Side-chain changes in a nanobody designed against a Eubacteriales helix-turn-helix regulator

The starting design was a nanobody (VHH) that lay against a largely helical surface of its target, a helix-turn-helix transcriptional regulator from Eubacteriales. All structures and all shifts in binding were computed, and none was checked by experiment.

Target sequence: MGKELQKRKERRGNTLHVDVNRLKGKTVERGMTGEEMAKELGISQSTYYRKLGSGGVTFTLAQTFKIADILNLSESERIAIFFAD

Starting nanobody: QVQLVESGGGLVQAGGSLRLSCAASGFTGSIVGDWWYRQAPGKEREWVAAIMKRSGRTWYADSVKGRFTISRDNAKNTVYLQMNSLKPEDTAVYYCNVVERTGPSEFEEYWGQGTQVTVSA

Co-folded model of the target and the binder:
Amino acid sequence: MGKELQKRKERRGNTLHVDVNRLKGKTVERGMTGEEMAKELGISQSTYYRKLGSGGVTFTLAQTFKIADILNLSESERIAIFFAD
Amino acid sequence: QVQLVESGGGLVQAGGSLRLSCAASGFTGSIVGDWWYRQAPGKEREWVAAIMKRSGRTWYADSVKGRFTISRDNAKNTVYLQMNSLKPEDTAVYYCNVVERTGPSEFEEYWGQGTQVTVSA
């Protein structure tokens, strides 16, 4: 019972539409590596690369704000990356 | 402790309107953005609308554009979803999500318990 409810909440990340290539491009533009991004986010390197490899849909909304701070993204850039059409 | 309380759900006939509210309390940092999501039975949760607190800028899923409007009352820390021209496919539990900045590089997200919206044919 509890695990099924928890799984439902954890799947909410499916609602992001992430332009992973644009995220990677901004990361390089700011002189950051994926390893440094993972460190700043407080997650493992493998977790970060797994999230990217899965199309970015497993990032939490809180993580998207932290990424925006790390990369100094404008609001327009944040929407273009995490709510891509 | 942060709490989000959704309200305003209910039963409405197709073509009708509802206004959802999400009142946030108990935060110690500042809210940076608000989202509405919905989840119909047996389906994955989907994004509906977003509003950024600082700019007031809004974004909508294509399925609700032109029918739904998200807004925010900063004095009350309350976000609203005005839902017009409701359709049976809008039937779902609606959840609000709030992101709080809790420190210079720290963010937390919070989810409400949800409010049921049922649109009858």

Residues are numbered sequentially along each chain, without an antibody numbering scheme. Binder V32 and W35 in CDR1, M52 in CDR2, and V99 and F107 in CDR3 surrounded target F65, with W35 and V99 also covering target L61. Binder R101 and E106 formed salt bridges with target D69 and K66, respectively, and binder E109 hydrogen-bonded to the backbone of target L61 and A62. CDR2 extended to target E75, S76 and I79, while the framework met target R12, N14, T15 and F83. Each round altered the binder and was compared with the parent, the best design up to that point.

Round 1 introduced S105L/E106G in CDR3. Both original residues engaged target K66, S105 through a backbone hydrogen bond and E106 through its salt bridge. Predicted binding was weaker, and the starting design remained the parent. The variant could not be placed reliably on the target. Glycine may have made the loop too flexible, but the effects of the two changes could not be separated.

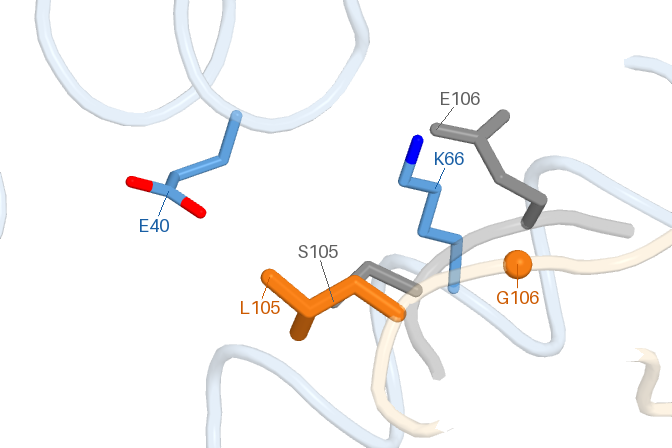
S105L/E106G is shown with target E40 and K66, with old side chains in gray, new ones in orange and target residues in blue. Each close-up shows one of several predicted models, with close polar atoms joined by dashes; the description keeps to bonds found in a majority of the models.

Round 2 combined M52K in CDR2 with F107Q in CDR3. M52 had rested against target F65 and E75, and F107 against target A62, F65, K66 and D69. The pair was predicted to be deleterious and was dropped. No dependable arrangement of the complex emerged. Both changes put polar groups in place of nonpolar neighbors of target F65, which plausibly eroded the hydrophobic center of the interface.

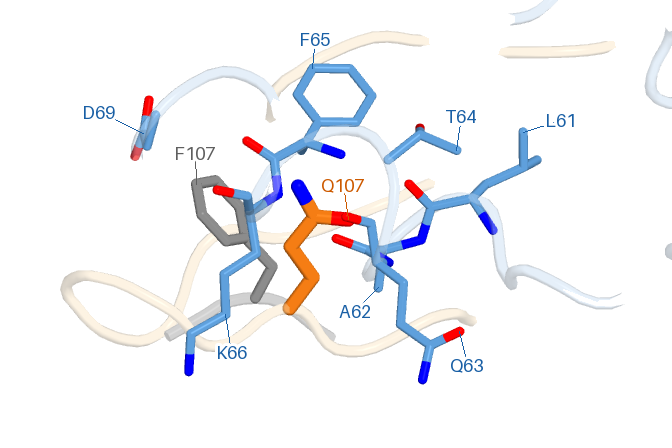
F107Q is overlaid beside target L61 through K66 and D69.

In round 3, M52L/V99L replaced the methionine beside target F65 and E75 and the CDR3 valine over target L61 and F65. This variant outperformed the parent in silico and took its place. Binder L99 kept the valine's contacts and added target A62, whereas L52 only grazed target F65 and F83. Binder W47 traded target F83 for L16, binder W59 picked up target F83, and binder R57 lost its hydrogen bond to target S76. Binder R101 also came near the similarly charged target R78. Fuller nonpolar packing by the longer side chain at 99 may have outweighed these costs, although neither change was tested alone.

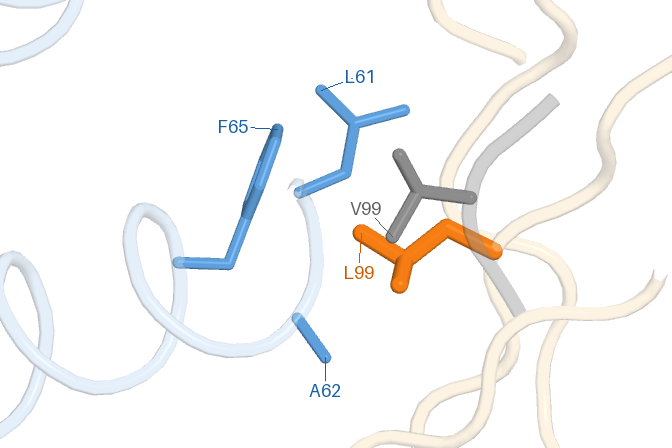
V99L is shown with target L61, A62 and F65.

Round 4 tested W59F/E106N. In CDR2, W59 had covered target I79 and F83, while E106 in CDR3 still paired with target K66. The combination was predicted to be neutral, so the parent was retained. Binder F59 contacted target L16 and F83, and N106 made only slight contact with target K66. The smaller ring and the loss of the salt bridge both appeared tolerable, unless opposing effects had canceled.

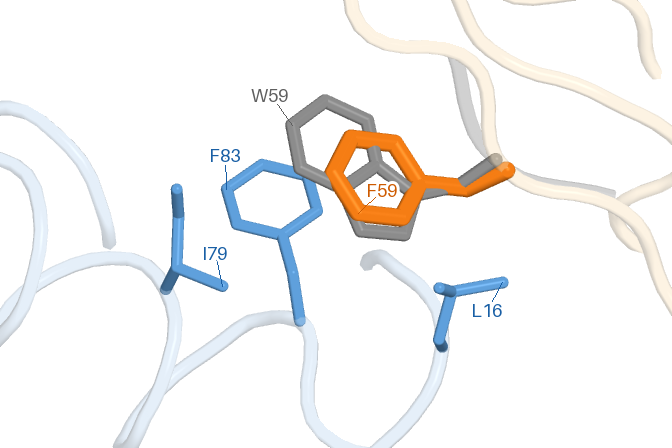
W59F is shown with target L16, I79 and F83.

Round 5 made two CDR3 changes, N97V/F107Y. N97 by then only brushed target L61, and F107 lay across target A62, F65, K66 and D69. Predicted binding was stronger, and both changes were carried forward. Binder Y107 preserved the ring contacts and added a hydrogen bond to target D69, while V97 remained at the margin of target L61. Binder R101 no longer sat close to target R78. The added hydrogen bond and reduced charge repulsion were possible contributors, as was the less polar residue at 97, but no single change could be credited.

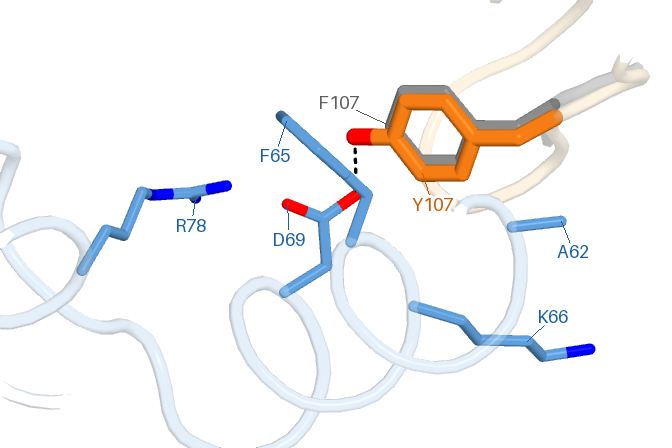
F107Y is overlaid beside target A62, F65, K66, D69 and R78.

Round 6 paired V32W in CDR1 with S105N in CDR3. V32 had sat against target F65, and S105 had lightly touched target K66 and D69. By the model, the variant was far less likely to bind, and it was discarded. Its position on the target was unresolved. Tryptophan may have been too large for the space that valine occupied, though a contribution from the asparagine could not be excluded.

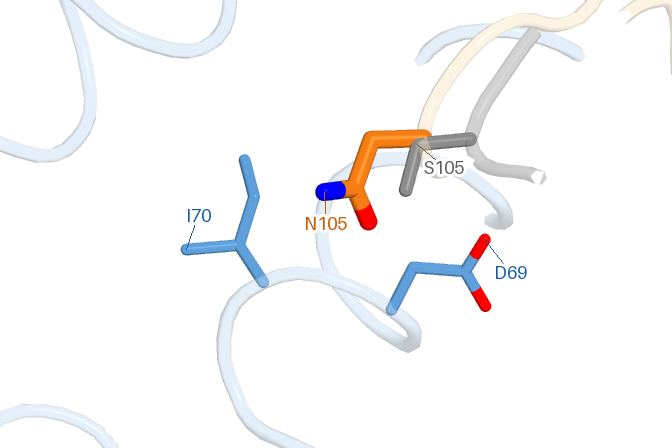
S105N is shown with target D69 and I70.

Round 7 consisted of T102L, at a CDR3 position with no consistent target contact. The change was predicted to be beneficial and entered the parent. The leucine likewise found no regular partner on the target. Elsewhere, binder S105 gained a backbone hydrogen bond to target D69, and binder E106 lost its salt bridge to target K66. An indirect effect on loop shape was possible, but the contacts did not clearly explain the gain.

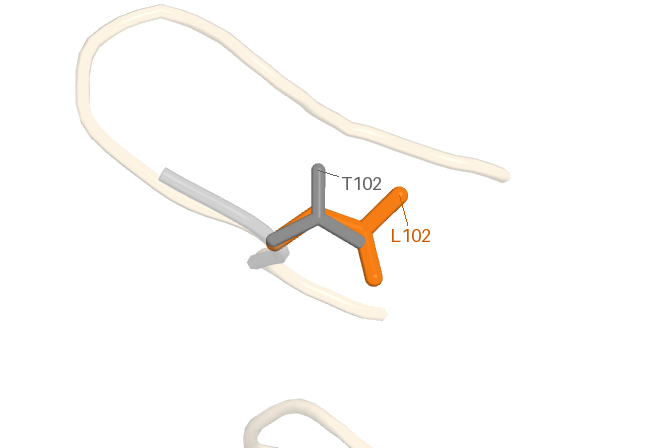
T102L is shown with no target residue near enough to be drawn.

Round 8 examined L52F in CDR2, where the leucine made only glancing contact with target F65 and F83. The variant underperformed in silico, and leucine stayed. Binder F52 did settle against target F65. Binder D62 also approached target D85, another acidic residue, while binder R45 moved away from target R12. The rigid ring may have improved local contact at the expense of the fit elsewhere.

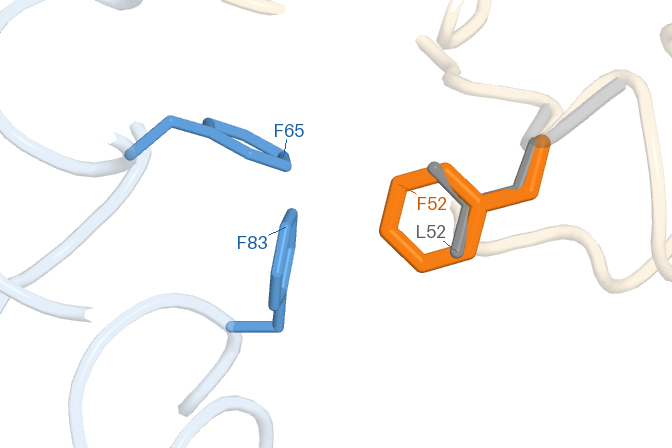
L52F is overlaid beside target F65 and F83.

In round 9, Y107M replaced the CDR3 tyrosine that spanned target A62, F65, K66 and D69 and hydrogen-bonded to D69. Predicted binding was much weaker, and the parent stood. The model gave no trustworthy placement for the variant. Because this change was made alone, it suggested that hydrophobicity was insufficient at 107, where a flexible methionine probably could not reproduce the broad, flat contact of a ring against the helix.

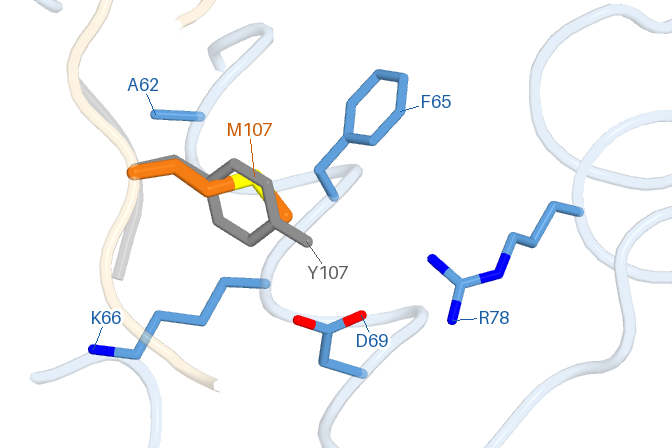
Y107M is overlaid beside target A62, F65, K66, D69 and R78.

Round 10 introduced S55T/V97R at two lightly engaged positions, S55 in CDR2 near target E75 and V97 in CDR3 near target L61. The pair was predicted to be deleterious and was not kept. Binder T55 behaved much like the serine. Binder R97 contacted target L61 and hydrogen-bonded to the backbone of target G13, but its positive charge lay near target K9. The salt bridge from binder R101 to target D69 also disappeared. These electrostatic costs may have exceeded the value of the new contacts.

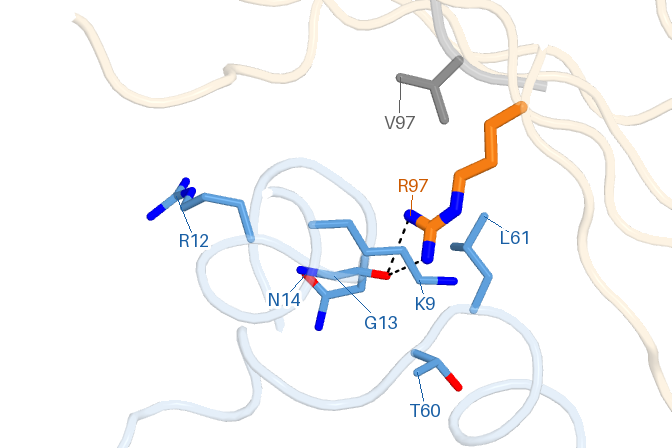
V97R is shown with target K9, R12, G13, N14, T60 and L61.

Round 11 tested S55H/R57Q/S105Y. In CDR2, S55 had skimmed target E75 and R57 had leaned on target I79. In CDR3, S105 had contacted target K66 and made a backbone hydrogen bond to target D69. The variant was more likely to bind, by the model, and became the parent. Binder Y105 retained that bond and spread over target K66, D69 and I70. Binder Q57 hydrogen-bonded to target E75, H55 stayed peripheral, and L52 closed onto target F83. Binder R45 was no longer near target R12, and the bridge from binder R101 to target D69 was lost. Wider coverage of the helix and the new polar contact probably helped, although their shares were unknown.

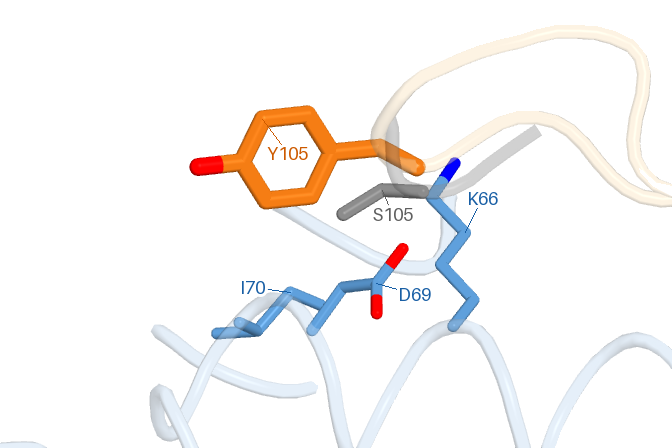
S105Y is overlaid beside target K66, D69 and I70.

Round 12 applied W35R/L99K. W35 in CDR1 had contacted target L61, F65 and F83, and L99 in CDR3 had contacted target L61, A62 and F65. The variant underperformed by a wide margin in silico and was rejected. The nanobody moved to a different surface, with R35 grazing target V28 through G31. Binder K99 contacted target G31 and T33, hydrogen-bonded to the G31 backbone and formed a salt bridge with target E36. The original nonpolar patch probably could not accommodate two buried charges.

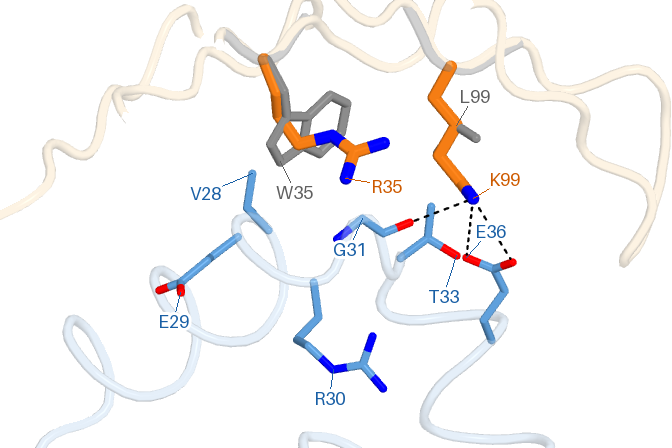
W35R/L99K is overlaid beside target V28 through G31, T33 and E36.

Round 13 made the CDR3 changes Y107M/E109I. Y107 had lain along target A62, F65, K66 and D69, and E109 had hydrogen-bonded to the backbone of target L61 and A62. Predicted binding was far weaker, leaving the parent unchanged. No credible complex was obtained. An isoleucine side chain cannot accept hydrogen bonds, but Y107M alone had already caused a large predicted loss, so the cost of E109I remained unknown.

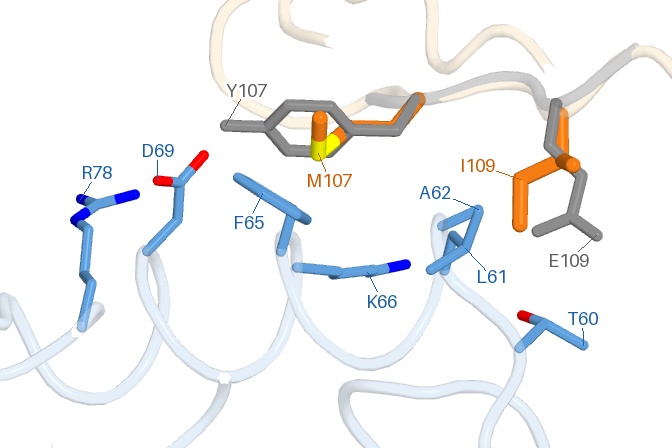
Y107M/E109I is overlaid beside target T60, L61, A62, F65, K66, D69 and R78.

Round 14 combined V32W/L99M/P104E across CDR1 and CDR3. V32 had adjoined target F65, L99 had covered target L61, A62 and F65, and P104 had just reached target D69. The set was predicted to be strongly deleterious and was set aside. The binding geometry was too uncertain to interpret. The result resembled round 6, which also included V32W, and was consistent with crowding near target F65. Losing the proline's rigidity or placing an acid near target D69 could also have mattered.

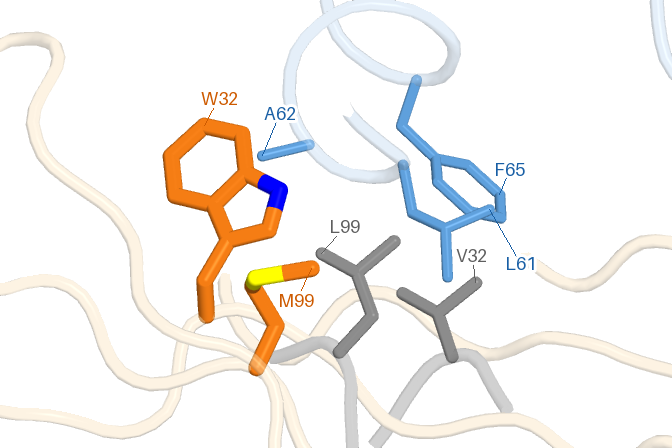
V32W/L99M is shown with target L61, A62 and F65.

In round 15, Y107F returned the starting residue to the CDR3 site where tyrosine contacted target A62, F65 and K66 and hydrogen-bonded to target D69. Predicted binding was essentially unchanged, and the parent kept its tyrosine. Binder F107 made the same ring contacts without the hydrogen bond. The nanobody shifted, so that R101 regained its bridge to target D69 while nearing target R78, and E109 pressed against target L61. Binder Q57 lost its bond to target E75, and V97 loosened from target L61. The ring therefore seemed to matter more than the hydroxyl.

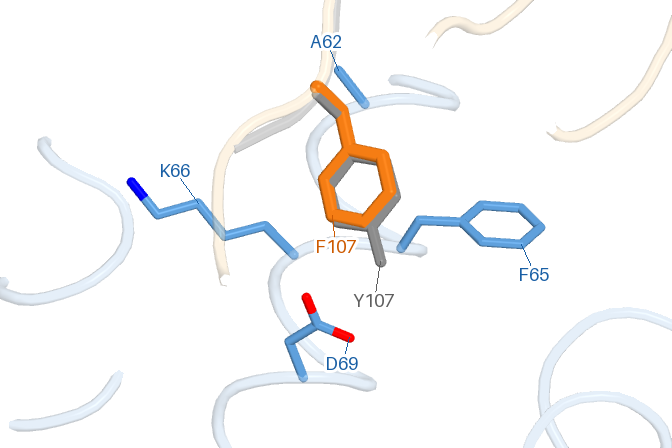
Y107F is overlaid beside target A62, F65, K66 and D69.

Round 16 introduced L52P/R101S/Y107K. L52 in CDR2 had rested on target F83. In CDR3, R101 had made marginal contact with target D69, and Y107 had covered target A62, F65, K66 and D69. By the model, the variant was much less likely to bind, and it was not adopted. It had no well-defined position on the target. Removing the ring at 107 may have been enough to explain this, and proline could also have distorted CDR2.

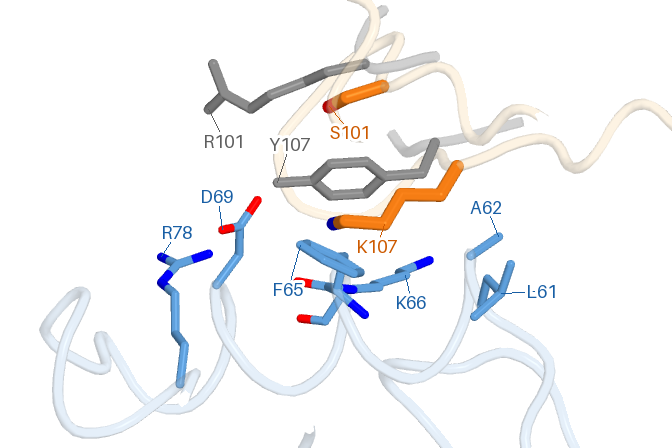
R101S/Y107K is overlaid beside target L61, A62, F65, K66, D69 and R78.

The best design was the one from round 11, which carried M52L/S55H/R57Q/N97V/V99L/T102L/S105Y/F107Y. Its predicted binding was far stronger than that of the starting design, although its interface was modeled with only moderate confidence.

Final nanobody: QVQLVESGGGLVQAGGSLRLSCAASGFTGSIVGDWWYRQAPGKEREWVAAILKRHGQTWYADSVKGRFTISRDNAKNTVYLQMNSLKPEDTAVYYCVVLERLGPYEYEEYWGQGTQVTVSA

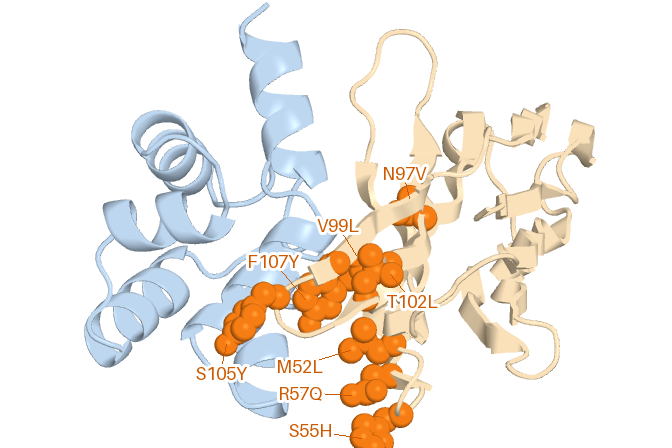
The final complex is shown with the target in pale blue, the binder in pale orange and the side chains that differ from the start as orange spheres.

Overall, the predictions favored a nonpolar binder surface over target L61, A62, F65 and F83, built from a small V32, an aromatic W35 and aliphatic residues at 52, 97 and 99. The clearest preference was for an aromatic ring at binder position 107, where tyrosine and phenylalanine performed alike. Around this center, the favored design used W47 and W59 to cover target T15, L16, I79 and F83, and Y105 to cover target K66, D69 and I70. Binder Q57 supplied a hydrogen bond to target E75, and binder E109 bonded to the backbone of target L61 and A62. Salt bridges to target K66 and D69 appeared dispensable.

The predictions disfavored losing the ring at binder position 107 or adding one at 52. On the less direct evidence of combined changes, they also argued against tryptophan at 32, glycine at 106, and positive charges at 35, 52, 97 or 99, which all faced the target's hydrophobic patch.